The target is ferrous iron transport protein A, from bacteria.

Target sequence: MYSLLANLRPGARGHVAAVDWDRMSLPEGRRLRELGLIEGANVELLHRGSLFLKDPLAVRVGRTTIIIRLAHAAAISIAEGAAA

Starting nanobody, numbered sequentially along the chain: QVQLVESGGGLVQAGGSLRLSCAASGSISNALNVGWYRQAPGKQREVVATSLSGGLTTYADSVKGRFTISRDNDKNTVDLQMNNLKPEDTADYYCRAAFLSPGGGLIKYWGQGTQVTVSS

In silico complex, binder last:
Amino acid sequence: MYSLLANLRPGARGHVAAVDWDRMSLPEGRRLRELGLIEGANVELLHRGSLFLKDPLAVRVGRTTIIIRLAHAAAISIAEGAAA
Amino acid sequence: QVQLVESGGGLVQAGGSLRLSCAASGSISNALNVGWYRQAPGKQREVVATSLSGGLTTYADSVKGRFTISRDNDKNTVDLQMNNLKPEDTADYYCRAAFLSPGGGLIKYWGQGTQVTVSS
């Protein structure tokens, strides 16, 4: 079952099934890769903002917490549940 | 297999409106997202607007409030209504559909593009 990272509820966990890199600039994509937000990465949504306000999302990636824009979170598909 | 054909591009004066249409040869109802991208001369291709599964839409900051994406799954079309056009909107516009691959990753289909020129 796949959900967009942007649509997860706080506390939801899973792993990255796909990243739509074409929906990001090259520098933005490099930053997310450097932070470990790639296919297979374990993630947890900690906090999300309103879809209409573009508030950033706080996401745990492995042991690191990162801040990601809503538009980029909408480019990331998550397989929810226990890590595969 | 999905083929995408864009239409509706052309020359328009600044402040004007234009509606782009993308016709798909196959169903896009199961697409992860379908969207419009643009590439101006000398620049990298950028996302303009995306219609995501579940009804979510996203827009580039530079077009918010002026452009509207709409998807019609019965007609297999994705349209981009562009209002209050500016010279900066001049670019080749491309339709793209993306599907989740069964093993992860994406399967992407691109149209051939349609040119939009906004004169001052």

All structures and binding effects here are computed predictions, with no experimental measurements behind them.

Give me a call on L52G/L56F: keep, cut, or indifferent?

Prediction: Cut; binding worsens. In the binder's CDR2, glycine gives up L52's packing against target L4, and T58 loses its hydrogen bond to target R23. F56 settles against the target's L70 and A74, apparently without compensating.

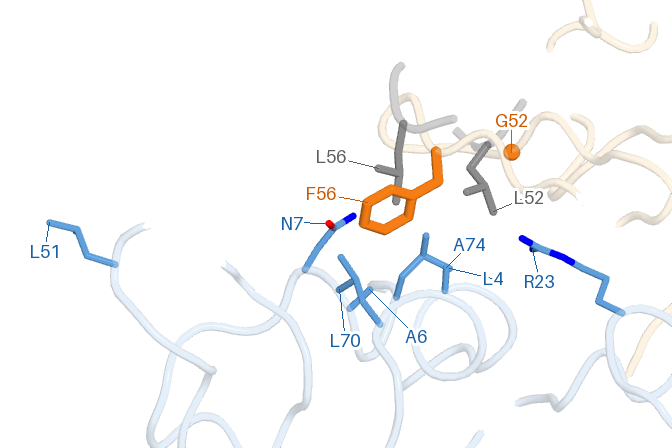
L52G/L56F near target L4, R23, L70 and A74, with old side chains gray, new ones orange and target residues blue. Throughout, dashed lines are the polar contacts of just the one model drawn; the discussion ignores those that don't recur across predictions.

If the running best acquires T50E/R96Y, which way does binding move?

Prediction: Sharply downward, with no reliable bound arrangement. T50 in CDR2 normally hydrogen-bonds to and packs against target R23, while R96 in CDR3 forms salt bridges with target D20 and D22. Tyrosine cannot pair those charges, and glutamate may be too long for T50's place.

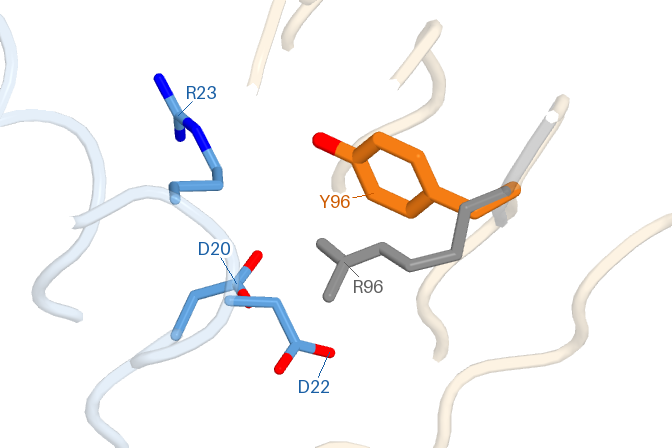
R96Y, overlaid on the earlier design's pose, near target D20, D22 and R23.

Is the T58E/K108N mutant worse at binding than the running best?

Prediction: Yes, worse. E58 turns a hydrogen bond with target R23 into a salt bridge, but neutral N108 forfeits CDR3's salt bridge and packing with target D22. Framework V47 also leaves R23, while binder L52 gains contact with it. The new charge pair seems not to cover the losses.

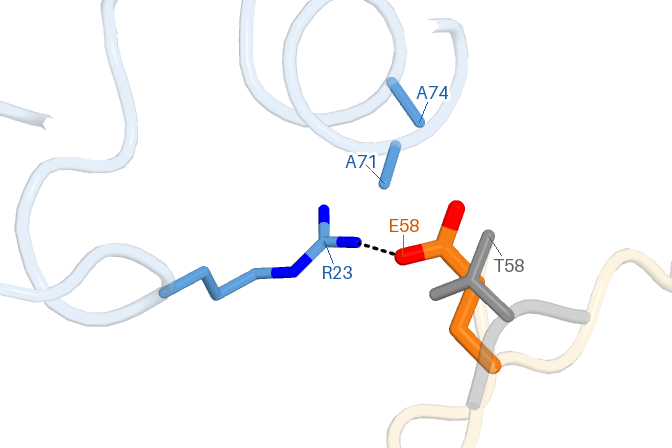
T58E near target R23, A71 and A74.

How does the T50F/T58P mutant bind compared with the running best?

Prediction: Far more weakly, with no convincing placement on the target. Both threonines hydrogen-bond to target R23, and neither replacement has a hydroxyl to do so.

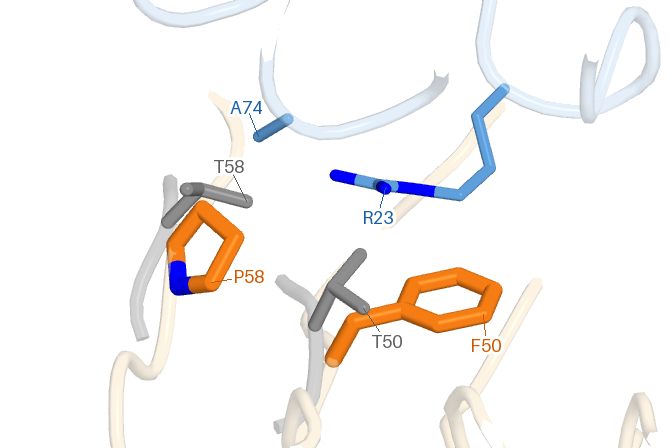
T50F/T58P near target R23 and A74.

Does the L52F/G104A mutant gain or lose affinity?

Prediction: It gains affinity and becomes the running best. Where leucine packs only on target L4, the broader ring of F52 also reaches R23 and A74. In CDR3, A104 makes no lasting contact, G105 loses its backbone hydrogen bond to target A17, and L106 leaves target A18. The ring is the likelier benefit, though the mutations arrive together.

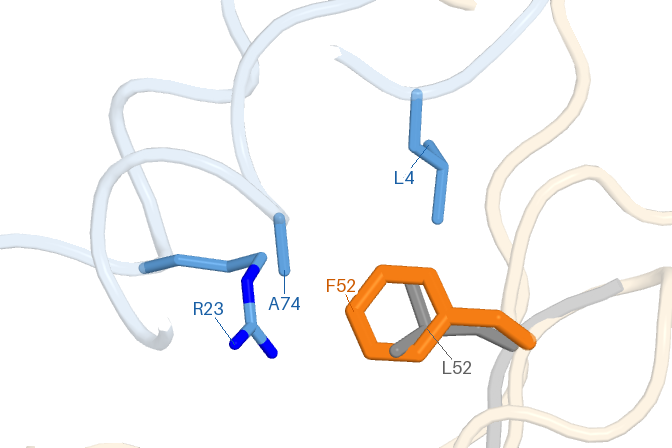
L52F near target L4, R23 and A74.

What is your call on L56I: keep, cut, or indifferent?

Prediction: Cut; binding worsens greatly. Binder L56 only grazes target L4, A6, N7 and A74, and isoleucine makes similarly light contact, with L70 replacing L4. These contacts do not explain so large a drop.

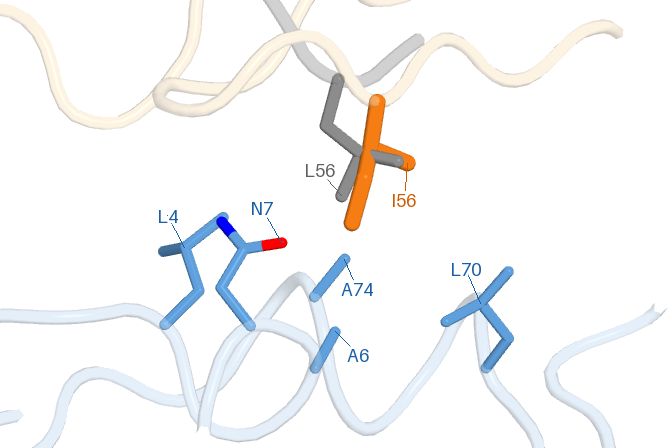
L56I near target L4, A6, N7, L70 and A74.

Suppose the running best acquires L56D/L106I: where does binding go?

Prediction: Downward, most likely. D56 brings charge to a largely nonpolar patch and only brushes target N7. In CDR3, I106 packs on target A18 instead of D20. Either change could be responsible.

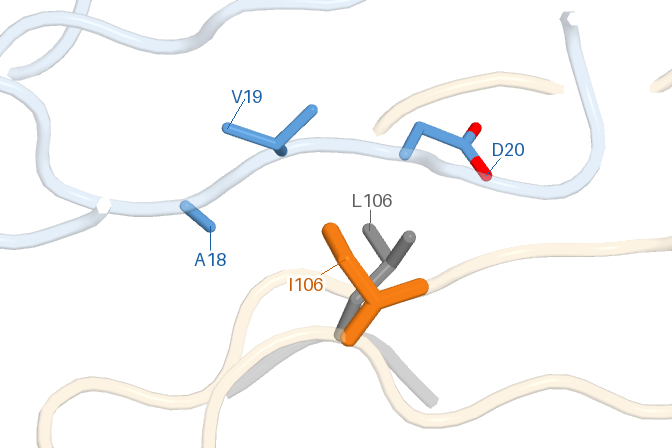
L106I near target A18, V19 and D20.

Does the R96K/A98S mutant bind worse than the running best?

Prediction: Yes, far worse. K96 keeps the salt bridges to target D20 and D22 but loses arginine's packing on D22, while S98 in CDR3 turns a faint touch on D20 into a hydrogen bond. Arginine's flat head may matter beyond its charge, although serine could share the blame.

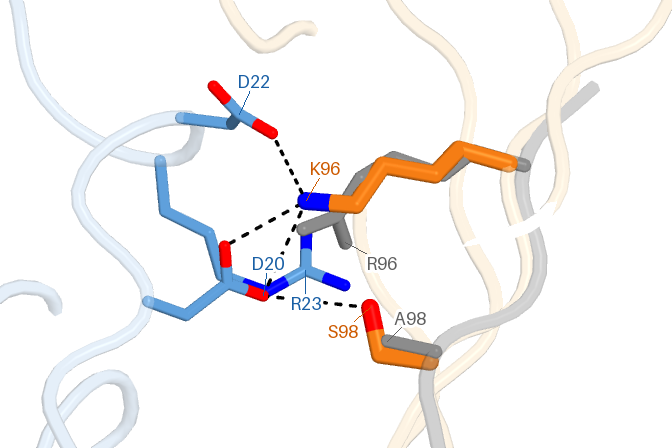
R96K/A98S near target D20, D22 and R23.

How would you describe F52T/R96N binding beside the running best?

Prediction: It binds far more weakly. Small T52 retains only target L4, and N96 trades its salt bridges for a hydrogen bond to target R23. The interface shifts: binder N33 leaves D20 for R23 and A74, Y37 gains R23, Q44 loses L26, and T58 loses R23. Removing an acid-pairing charge and a broad ring plausibly unseats the binder.

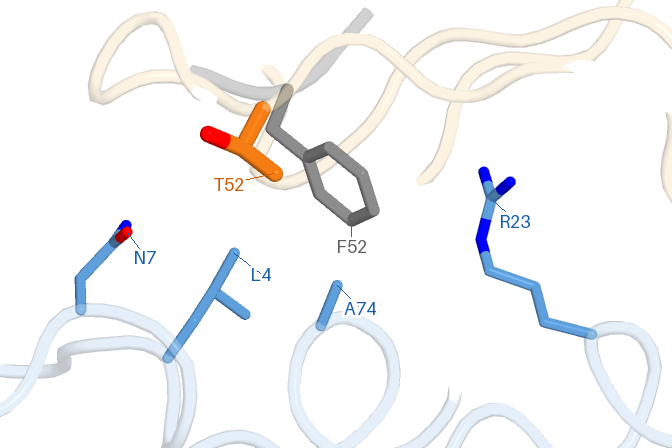
F52T near target L4, N7, R23 and A74.

Can you tell whether S53G/S101Y gains or loses affinity?

Prediction: It gains, and both mutations join the running best. Neither position 53 in CDR2 nor 101 in CDR3 holds on to the target, before or after. Binder P102 now packs on target Y2, so the benefit may come indirectly through loop shape.

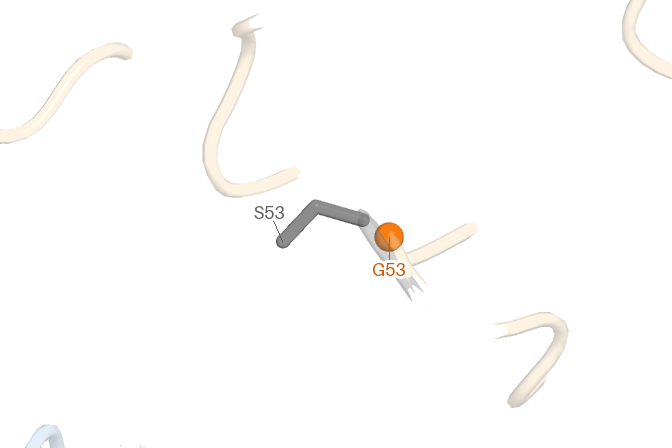
S53G, with no target residue close enough to draw.

Now T50L: keep, cut, or indifferent?

Prediction: Cut; binding worsens drastically, and no dependable pose emerges. Leucine removes the hydroxyl that bonds to target R23 and adds bulk. This lone mutation suggests that position 50 needs to be small and polar.

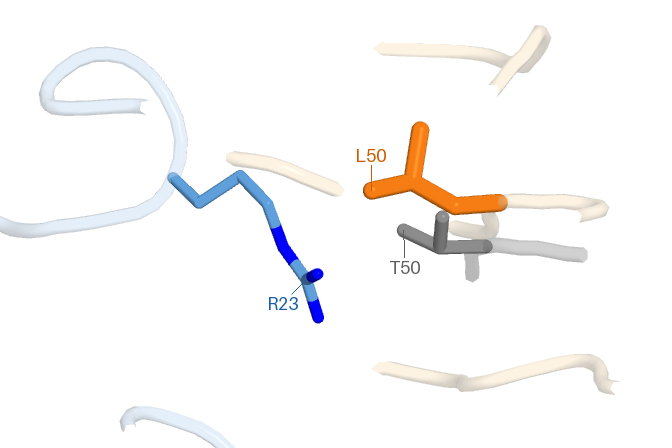
T50L near target R23.

If F52W/T58R enters the running best, which direction does binding take?

Prediction: Steeply downward, leaving the pose uncertain. Tryptophan may overfill the space F52 occupies among target L4, R23 and A74. R58 also puts a positive charge where threonine hydrogen-bonds to the positive R23.

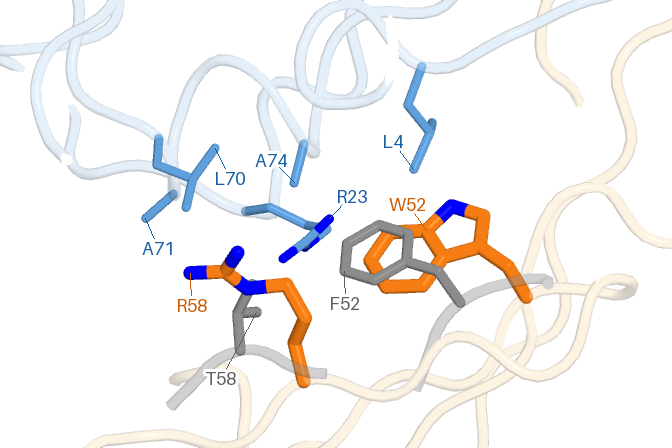
F52W/T58R near target L4, R23, L70, A71 and A74.

Is T50S/L100F a worse binder than the running best?

Prediction: No, they are comparable, and the running best stays. S50 keeps the hydrogen bond to target R23 but loses the packing. In CDR3, F100 adds target A17 to leucine's contacts with Y2 and A18. The effects may cancel, or both may be small.

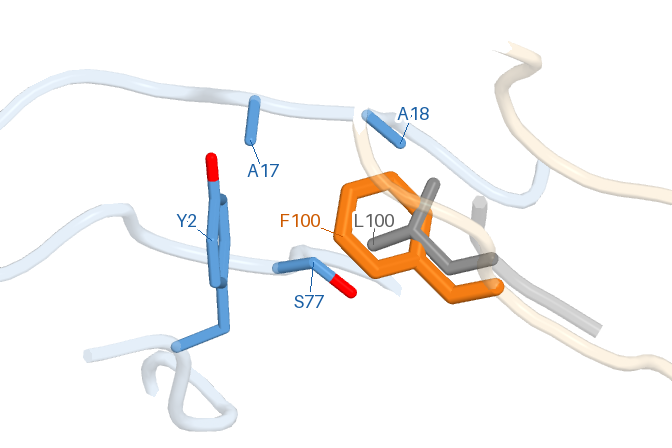
L100F near target Y2, A17 and A18.

How does the L106A mutant compare with the running best?

Prediction: It binds far more weakly and finds no trustworthy pose. Binder L106 packs against target D20, and alanine is probably too short to reach. Nonpolar bulk appears important even beside an acidic residue.

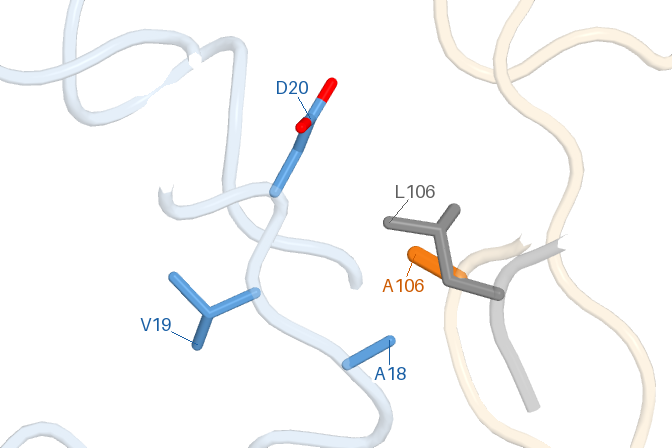
L106A near target A18, V19 and D20.

Is affinity gained or lost with L32F/F52M?

Prediction: It is lost. F32 in CDR1 firms up light contacts with target L4 and S77, and M52 keeps phenylalanine's partners. Binder T58 gains packing on target A71, but R96 stops packing on D22. That loss, or methionine's greater flexibility, may outweigh the added contacts.

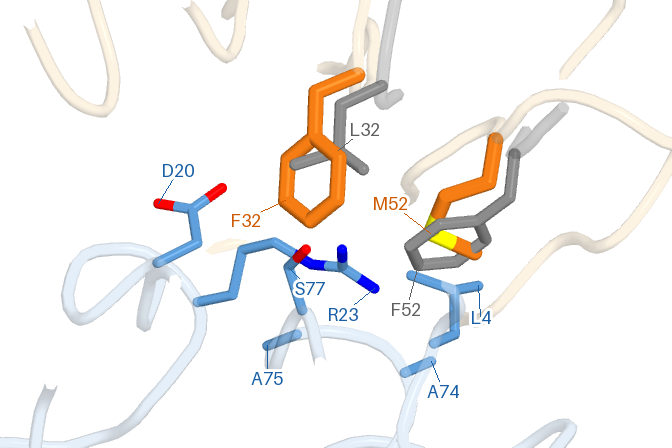
L32F/F52M near target L4, R23, A74 and S77.

What about G105R: keep, cut, or indifferent?

Prediction: Keep; binding improves, and this becomes the running best. Neither glycine nor arginine holds a steady contact here, but the CDR3 neighbours change. The backbones of G103 and A104 now hydrogen-bond to target Y2, A104 packs on target A17, and P102 releases Y2. Replacing flexible glycine probably reshapes the loop.

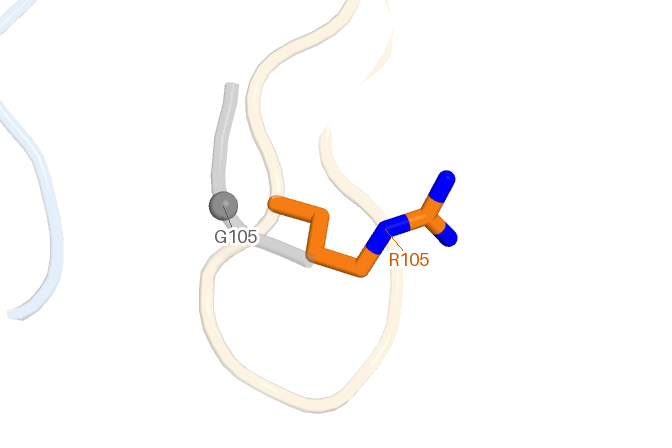
G105R, with no target residue near enough to show.

Were the running best to acquire G103V/A104L, where would binding move?

Prediction: Downward, most likely. Both backbone hydrogen bonds to target Y2 disappear, although L104 still packs on target A17. The bulkier side chains may disfavor the turn that presents this backbone.

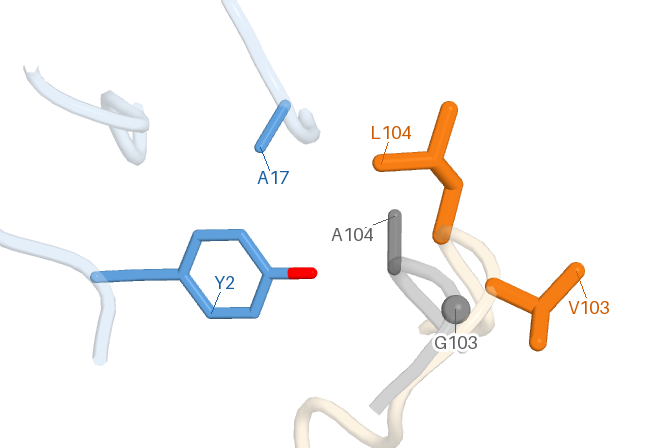
G103V/A104L near target Y2 and A17.

The overall best carries L52F/S53G/S101Y/G104A/G105R. It has a confidently modelled interface and is predicted to bind far better than the starting nanobody.

Final sequence: QVQLVESGGGLVQAGGSLRLSCAASGSISNALNVGWYRQAPGKQREVVATSFGGGLTTYADSVKGRFTISRDNDKNTVDLQMNNLKPEDTADYYCRAAFLYPGARLIKYWGQGTQVTVSS

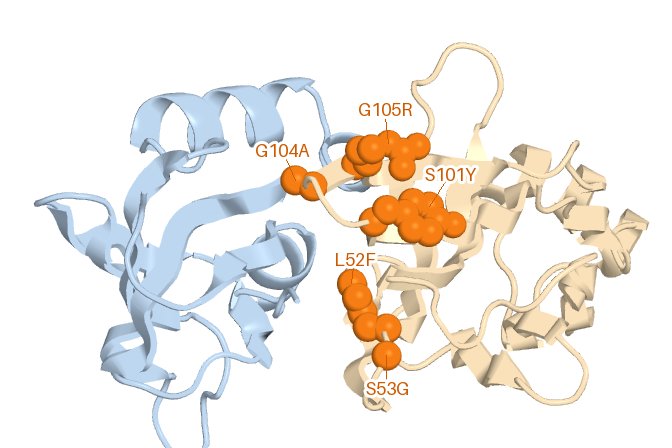
The final complex, with the target pale blue, the binder pale orange and side chains that differ from the start as orange spheres.

So what does this target want? Around its R23, the predictions favor a small hydroxyl side chain at binder position 50, threonine at 58, and phenylalanine at 52, which also spans target L4 and A74. At the acidic D20 and D22, they favor arginine at binder 96, lysine at 108 and leucine at 106, supported by N33 and Y37. At target Y2 and A17, they favor a hydrophobic residue at binder 100 and small residues at 103 and 104, with R105 apparently shaping the loop. Framework Q44, V47 and D61 complete the interface at target L26, R23 and R69, respectively.

The predictions disfavor bulk at binder 50, shortening L106, and replacing L56 despite its light contacts. Every mutant that replaces R96 also fares poorly in the models, though each carries a second mutation.